Variants of a nanobody against ribosomal RNA large subunit methyltransferase E

The surface that the nanobody covered on bacterial ribosomal RNA large subunit methyltransferase E consisted mostly of loops, bordered by a helix. Acidic side chains were scattered across it, among hydrophobic patches and stretches of accessible backbone. Every structure and every effect reported here came from computational prediction of the interface, not from measurement.

Target sequence: MHQDNWSLKAKKMGYRSRAVFKLEEILLKLHKNQINKVLDLGSAPGGWSQFIINKYPHSKIIAVDILHMEPIDGVQFIKKNIEDIDSIQLINSQKGKFDLVISDIAPNLTGISAVDNENIYELNKITINLANIYLSEVNSAVVIKTFQNNNFKSLKKEMELFFKIVQTYKPAASKNKSAETYLYGAR

Starting nanobody sequence: ELQLVESGGGLVQAGGSLTVSCAASGFTFSEYVMGWSRQAPGKERELVAAITRGGRPGYADTVKGRFTISRDNAKNTLYLQMNSLKPEDTAMYYCAATLRRFASDNRDAFAYWGQGTQVTVSG

Modelled complex:
Amino acid sequence: MHQDNWSLKAKKMGYRSRAVFKLEEILLKLHKNQINKVLDLGSAPGGWSQFIINKYPHSKIIAVDILHMEPIDGVQFIKKNIEDIDSIQLINSQKGKFDLVISDIAPNLTGISAVDNENIYELNKITINLANIYLSEVNSAVVIKTFQNNNFKSLKKEMELFFKIVQTYKPAASKNKSAETYLYGAR
Amino acid sequence: ELQLVESGGGLVQAGGSLTVSCAASGFTFSEYVMGWSRQAPGKERELVAAITRGGRPGYADTVKGRFTISRDNAKNTLYLQMNSLKPEDTAMYYCAATLRRFASDNRDAFAYWGQGTQVTVSG
Repeated sequence: MHQDNWSLKAKKMGYRSRAVFKLEEILLKLHKNQINKVLDLGSAPGGWSQFIINKYPHSKIIAVDILHMEPIDGVQFIKKNIEDIDSIQLINSQKGKFDLVISDIAPNLTGISAVDNENIYELNKITINLANIYLSEVNSAVVIKTFQNNNFKSLKKEMELFFKIVQTYKPAASKNKSAETYLYGAR
Repeated sequence: ELQLVESGGGLVQAGGSLTVSCAASGFTFSEYVMGWSRQAPGKERELVAAITRGGRPGYADTVKGRFTISRDNAKNTLYLQMNSLKPEDTAMYYCAATLRRFASDNRDAFAYWGQGTQVTVSG
């Protein structure tokens, strides 16, 4: 099927992108019992935050992106680069307090593999480090978008420094031809 | 306001060398992936080189070994050194910068472009 059925389904359900179904699928596989405090890194356009607040309406969600995001009731959005997150008092005061960190971001891809693979790796290391700092030491998880490339093995090893469980997942909602994949970390 | 201004283009004999540069302003230059694209008359725009914010370069096969991209973050300047120039390298050369983030189905290479500088290779 060349038409994007996942995007059409997202629109019918009032979601901003098909990315919502990737997260839904991953969270179902995780069997995570508690989703109370969520940090959404690179949240725009907001589909993952929409999904979380709809499914877990008691959750407290802080969303951060350099891009504009339309408001979502129940979600605190801060327009800032995730690399500057430690300057945001609302977030910096809550180190170790989150039970879920989610990130569906990637750098813009140039089409030159050497550059793209390094950019992806650098971004993923930033998000792993942020997850380590802001997640609770127990009963917490991170979900990060990445790509199957020559840095993937190294990235997974870096994640294993901080998380007892590290798993790779390719959602059904991801495009078949994409090297896109997701890393899940839990502790 | 983000601005990219290219310079250094001109007429060069085949086999010769030329360096083009791009002065950047209105943004934190060191935070962006930069690149050079070119467009010959009647052809689609082609990315010829890109460089990470940390200085890791990459090249299209058509220019690999002949072109060198570099950046000076202190001067907010991007460079393209072009050696062993061929008539096929004749094009308008554009400086480009990427957004650092977009969605999982990212097809866009670069979000910001300069006005270009003409490189003409004769012979």

Residues were numbered sequentially along each chain, not by an antibody scheme. At the outset, the binder's framework and CDR2 rested on target Thr110, Ile112, Val115 and Glu118, while CDR3 followed the target loop from Ile105 to Thr110 and reached Asp65. Each design was made from, and compared with, the best sequence up to that point, called the baseline.

The first design, G58P/L99D, was predicted to be severely damaging. Binder Gly58 in CDR2 had grazed target Ile112 and Val115, and the backbone of Leu99 in CDR3 had hydrogen-bonded to target Asn108. The variant could not be placed reliably. Proline may have distorted CDR2, but its effect could not be separated from that of the aspartate.

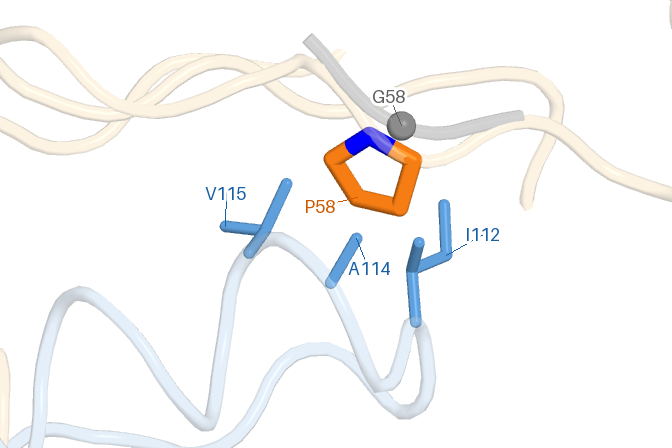
G58P laid onto the earlier pose, with the old residue in gray, the new in orange and target Ile112, Ala114 and Val115 in blue. The close-ups each come from a single predicted structure, whose polar contacts are dashed; the text counts only contacts that most of the models share.

T52L/R107W was also predicted to do great damage. Thr52 in CDR2 had lain against Val115 and Glu118 of the target helix, whereas Arg107 in CDR3 had been near the like charge of target Lys175. Any relief of that repulsion was apparently outweighed, perhaps by poorly fitting hydrophobic bulk, but there was no dependable pose to show how.

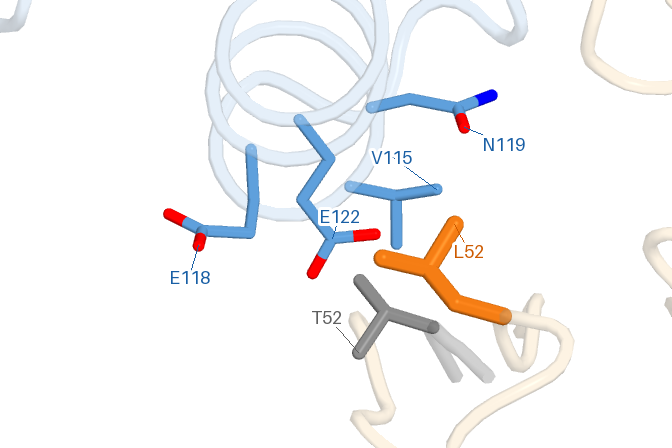
T52L beside target Val115, Glu118, Asn119 and Glu122.

For E31R/L99E, the predicted effect was advantageous. Glu31 in CDR1 had faced the like charge of target Glu83, and the arginine replacing it formed a salt bridge with target Asp84. Binder position 99 exchanged its backbone bond to target Asn108 for packing against Ile66 and a hydrogen bond to Asn81. Nearby, binder Phe102 gained contact with target Gly42 and Ile105, and binder Ala103 paired with the backbone of target Ala106. Charge complementarity was a plausible contributor, although neither edit was tested alone. Both entered the baseline.

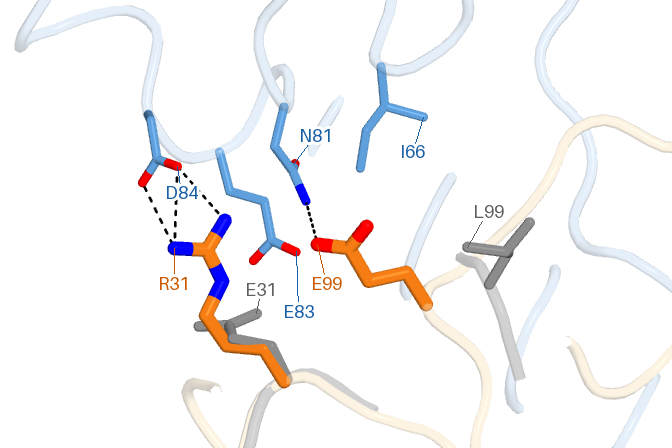
L99E and E31R with target Ile66, Asn81, Glu83 and Asp84, the old binder laid onto the new pose.

R56L/D108H was predicted to be tolerated, with little net change. Position 56 in CDR2 moved from target Glu118 to Ala114, and His108 in CDR3 settled against target Leu109, where the aspartate had only brushed target Asn108. The new packing may have been offset by the loss of binder Ala103's backbone bond and of binder Ala109's contact with target Thr110. The baseline was retained.

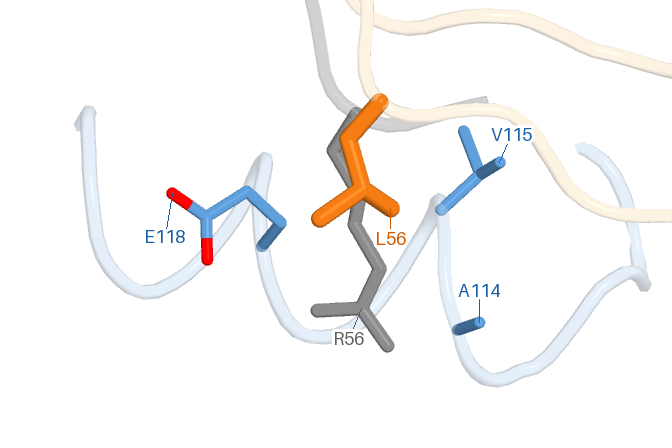
R56L near target Ala114, Val115 and Glu118.

The pair G54L/D105Y was predicted to be damaging. Leu54 in CDR2 pressed against target Glu122, which the glycine had scarcely reached, and Tyr105 in CDR3 met target Pro45, where the aspartate had lacked a steady partner. Binder Ser104 also gained contacts. However, binder Phe102 lost its packing against target Gly42 and its backbone pairing with Ala106, suggesting that the additions came at the expense of a well-seated CDR3.

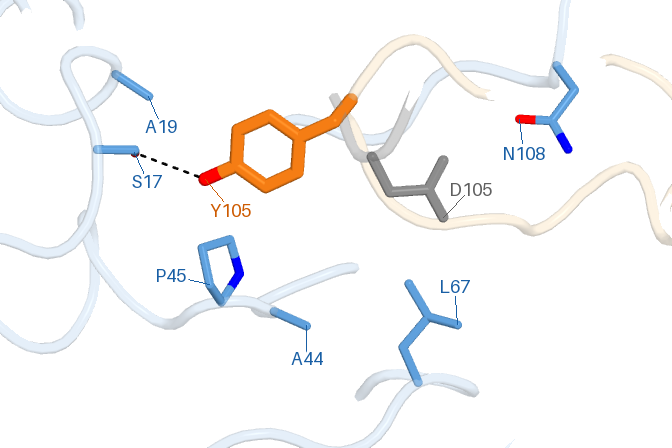
D105Y among target Ser17, Ala19, Ala44, Pro45, Leu67 and Asn108.

With R31F/G58L, the prediction was one of severe damage, and no trustworthy pose emerged. Phenylalanine could not reproduce the salt bridge from binder Arg31 to target Asp84, while leucine added bulk where glycine had sat close to target Ile112 and Val115. Either edit could have been responsible.

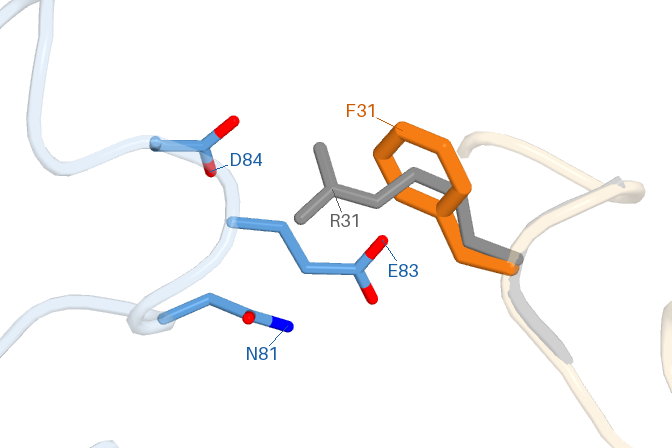
R31F laid onto the earlier pose, beside target Asn81, Glu83 and Asp84.

R31L/F102I was likewise predicted to be highly damaging. Binder Leu31 found no stable partner in place of target Asp84. Binder Phe102 had nestled among target Gly42, Asp65, Leu67 and Ile105 and paired with the Ala106 backbone, but isoleucine only skimmed Asp104 and Ala106. Hydrogen bonds from binder Glu99 and Ala103 disappeared too. The shorter, branched side chain probably filled the site poorly, compounding the lost charge.

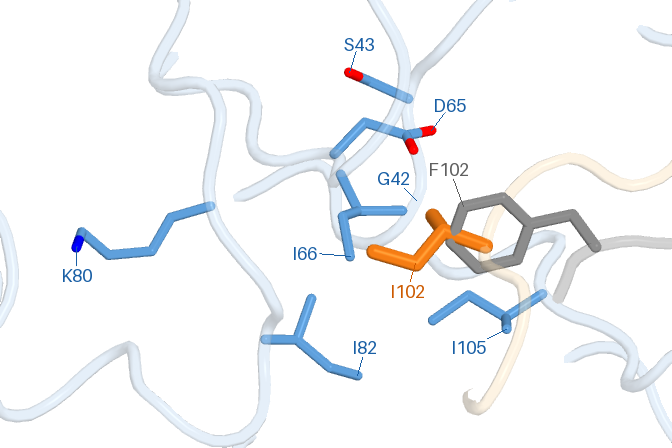
F102I with surrounding target residues, including Gly42, Asp65, Ile66 and Ile105.

R100N/F102Y, both in CDR3, was predicted to be advantageous. Binder Arg100 had bridged to target Glu122 and touched Leu123, whereas asparagine lay against target Pro107. Binder Tyr102 packed against target Ile66 and Ile105, without the phenylalanine's backbone pairing. The contacts did not readily explain the gain, since apparently useful interactions were surrendered. Both edits were carried forward alongside Arg31 and Glu99.

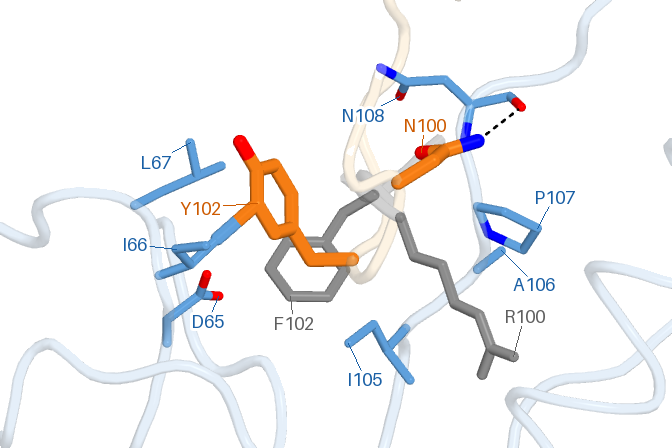
F102Y and R100N with target Asp65 to Leu67 and Ile105 to Asn108.

Severe damage was predicted for G58V/N106H. Both binder residues had made only glancing contact, Gly58 with target Ile112 and Val115, and Asn106 in CDR3 with target Asn108, yet the variant had no reliable placement. Proline, leucine and valine at position 58 had now all accompanied this result. Glycine's small size or backbone freedom may therefore have mattered, although a second edit was always present.

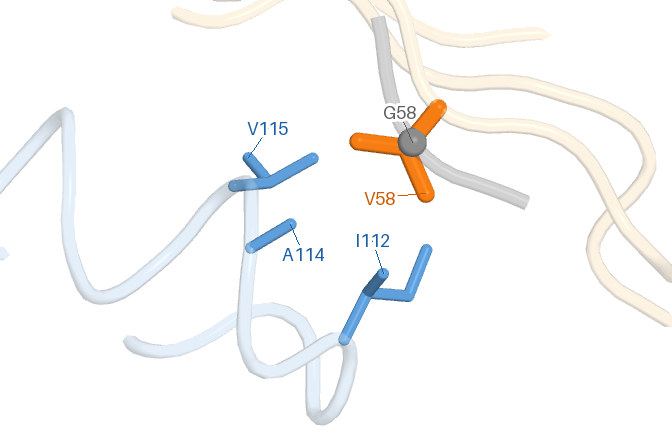
G58V beside target Ile112, Ala114 and Val115.

R53N/S104H was damaging in the prediction. Arg53 in CDR2 had formed salt bridges with target Glu83 and Glu122, and asparagine held neither. In CDR3, Ser104 had hardly met target Ala106, while histidine hydrogen-bonded to target Asp65 and the Ala44 backbone and leaned on Leu67. These gains, and a salt bridge from binder Arg56 to target Glu118, seemingly did not repay the lost charge pairs or the cost of burying a polar ring.

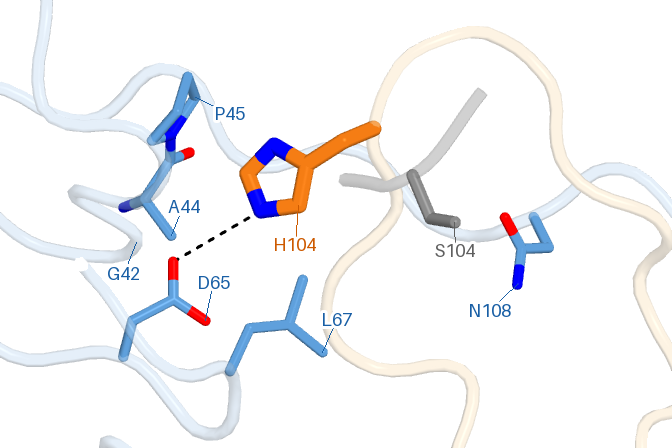
S104H among target Gly42, Ala44, Pro45, Asp65, Leu67 and Asn108.

The CDR3 edits R101K/Y102R were predicted to be tolerated, leaving the baseline unchanged. Binder Arg101, which by then touched target Asn81 and bridged to Glu83, gave way to a lysine lying against target Ile66. Binder Arg102 traded the tyrosine's hydrophobic contacts for backbone pairing with target Ala106 and packing against Asn108. An aromatic ring was thus dispensable in this combination, possibly because the main chain compensated.

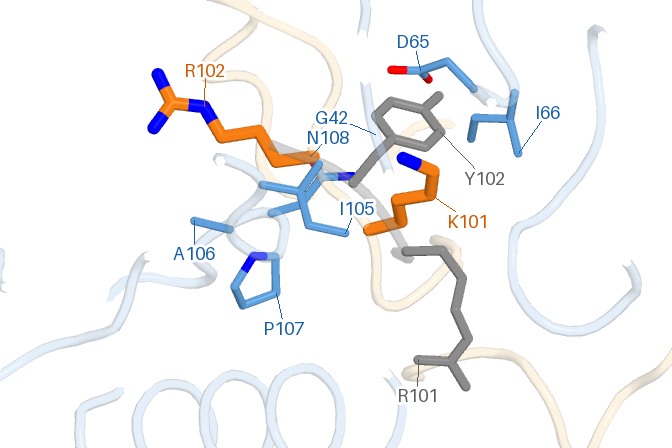
Y102R and R101K with target Gly42, Asp65, Ile66 and Ile105 to Asn108.

V33A/D108T had a damaging predicted effect. In CDR1, alanine kept the valine's faint contact with target Asn119 but not with Val115, and binder position 108 shifted its light touch from target Asn108 to Leu109. Elsewhere, binder Arg53 lost target Glu122 and binder Ala109 lost target Thr110, while the framework and CDR2 gained other contacts. These mixed changes offered no clear cause.

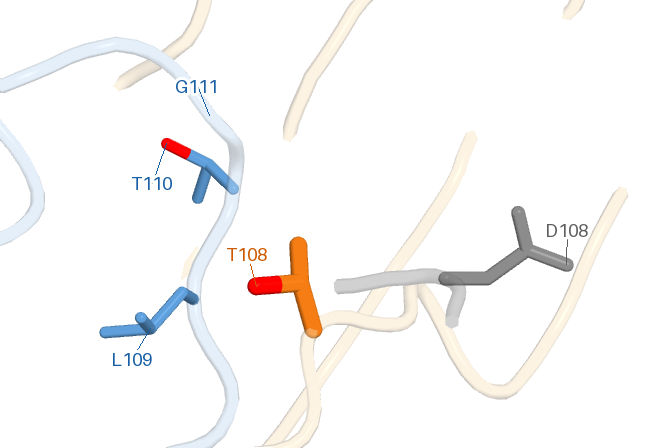
D108T near target Leu109, Thr110 and Gly111, the old binder laid onto the new pose.

R53A/S104L was predicted to be essentially neutral and was not adopted. Alanine gave up the salt bridges to target Glu83 and Glu122, but binder Thr52 and the Gly54 backbone took up hydrogen bonds to the latter. Binder Leu104 made hydrophobic contact with target Leu67 in place of the serine's slight contact with Ala106. Arg53 therefore appeared replaceable when other interactions made up for it.

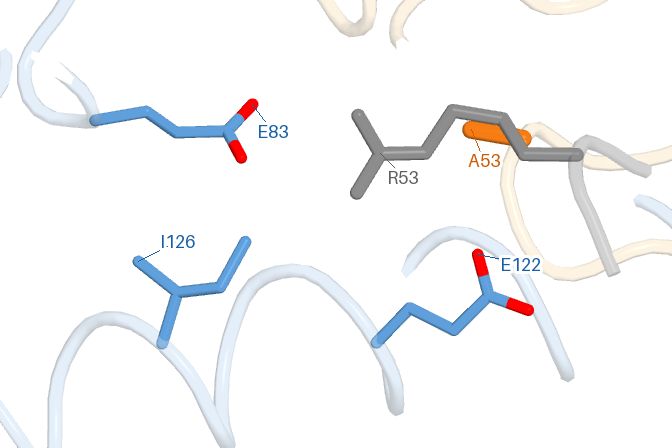
R53A near target Glu83, Glu122 and Ile126.

The combination R31E/N100P was predicted to be damaging. Binder Arg31 had been bridging to both target Glu83 and Asp84, and glutamate made no lasting contact. Binder Pro100 left target Pro107 and only grazed Asn81, although its CDR3 neighbours gained some packing. Both the reversed charge and proline's restricted backbone were plausible causes.

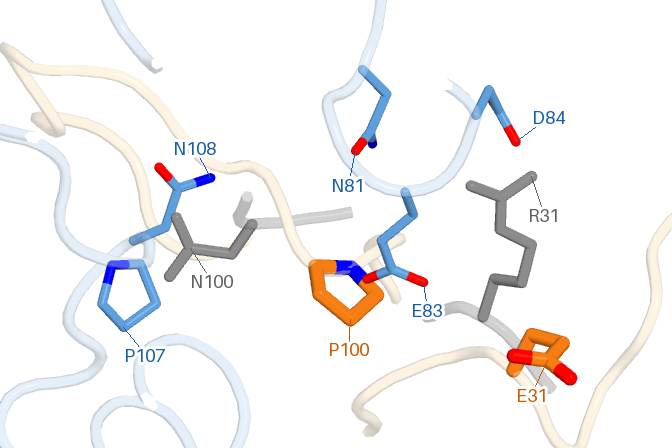
N100P and R31E with target Asn81, Glu83, Asp84, Pro107 and Asn108.

An advantageous effect was predicted for N100F/Y102W. Where asparagine had reached only target Pro107, binder Phe100 also packed against Asn119 and Leu123 of the target helix and paired with the backbone of target Asn108. Binder Trp102 left the tyrosine's site at target Ile66 and Ile105 to lie against Asn108, bonding to it through its own backbone. Between them, binder Arg101 recovered its starting contacts with target Ala44, Asp65 and Leu67. The two rings may together have seated the loop so that the arginine could reach inward. This design became the baseline.

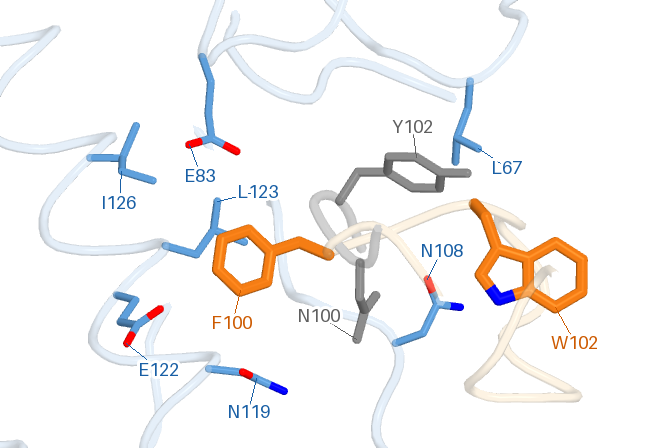
N100F and Y102W with target Leu67, Glu83, Asn108, Asn119, Glu122, Leu123 and Ile126.

F100Q/N106L was predicted to be damaging. Glutamine kept contact with target Pro107 and bonded to the Asn119 backbone, but lost Leu123 and the backbone pairing with Asn108. Binder Leu106 could only pack against target Asn108, to which asparagine had hydrogen-bonded. Although binder Trp102 gained hydrophobic contacts, Arg101 lost its bonds to target Ala44 and Asp65, consistent with a reliance on the surrounding loop for its position.

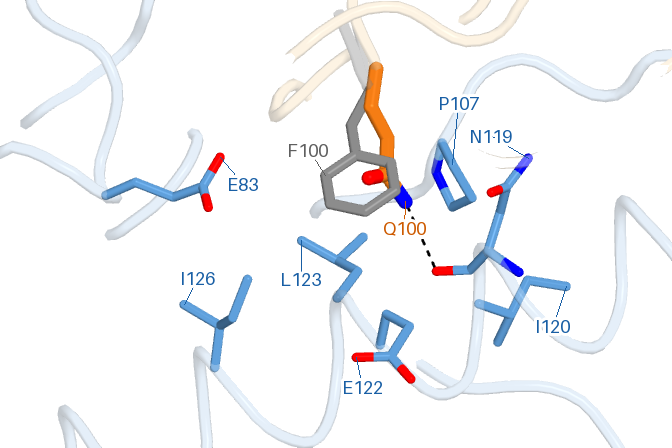
F100Q among target residues including Pro107, Asn119, Glu122 and Leu123.

Damage was also predicted for R31E/F110L. Binder Glu31 replaced the salt bridges with a like charge near target Glu83, and Leu110 in CDR3 did not maintain the phenylalanine's contact with target Thr110. The pose shifted, bringing binder Trp102 against target Asn81 and Ile82 but breaking the bonds from binder Phe100 and Arg101 to the target backbone. Repulsion and lost packing may both have contributed.

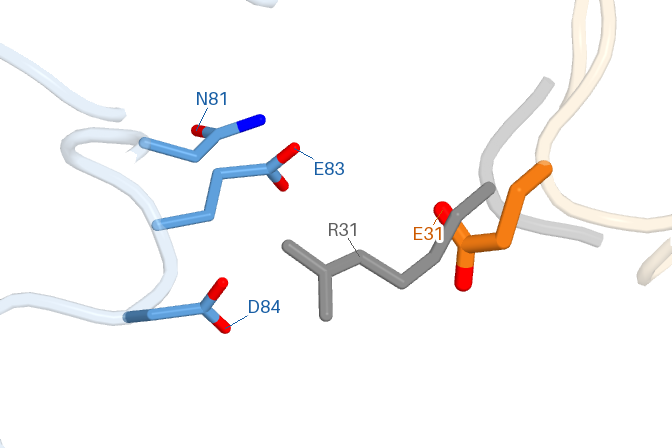
R31E beside target Asn81, Glu83 and Asp84.

R31K/A109F was predicted to be severely damaging. Despite its positive charge, binder Lys31 scarcely reached target Asp84. Phe109 in CDR3 spread across target Asn108, Leu109 and Thr110, where alanine had touched only Thr110. Meanwhile, binder Phe100 lost its backbone pairing, and Arg101 its bonds to target Ala44 and Asp65. The ring may have wedged CDR3 out of place, and lysine may have lacked the reach and broad bonding group of arginine.

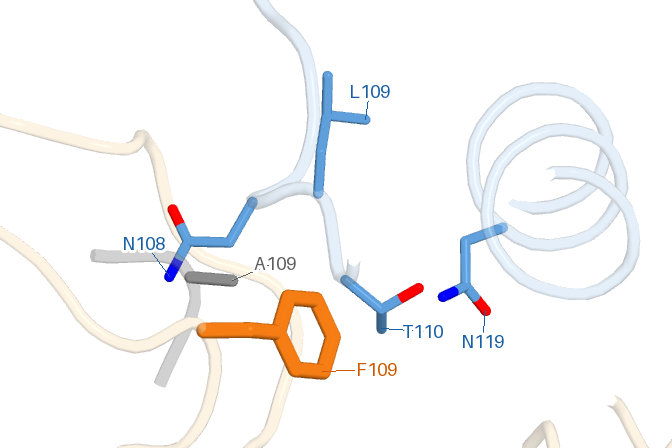
A109F with target Asn108, Leu109, Thr110 and Asn119.

The best design overall was the one produced by N100F/Y102W. It differed from the start by E31R/L99E/R100F/F102W, was predicted to be far better, and had a confidently modelled interface.

Its sequence was: ELQLVESGGGLVQAGGSLTVSCAASGFTFSRYVMGWSRQAPGKERELVAAITRGGRPGYADTVKGRFTISRDNAKNTLYLQMNSLKPEDTAMYYCAATEFRWASDNRDAFAYWGQGTQVTVSG

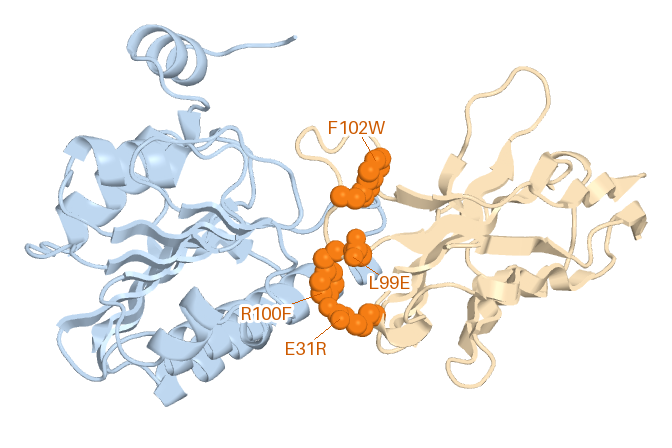
The whole final complex, with the target in pale blue, the binder in pale orange and the side chains that differ from the start as orange spheres.

Taken together, the predictions favored arginine at binder position 31, facing target Glu83 and Asp84, and a CDR3 seated along the target loop around Asn108. In the preferred arrangement, an aromatic residue at binder position 100 spanned target Pro107 and Leu123, binder Arg101 reached target Asp65, and binder Trp102 and Asn106 held target Asn108. Position 102 also accepted tyrosine or arginine in other combinations, and Glu99 was retained without a prominent final contact. Binder Leu47, Ala109 and Phe110 supplied nonpolar packing around target Thr110, and the small Ala50 and Thr52 fitted against the target helix, whereas binder Arg53 and Arg56 could be exchanged in some pairings.

The predictions disfavored replacing Arg31, even with lysine, giving position 58 a side chain, or enlarging positions 52 and 109, although the pairing of edits left each of these an inference. More generally, added contacts brought no predicted benefit when they came with the loss of the backbone hydrogen bonds between CDR3 and the target.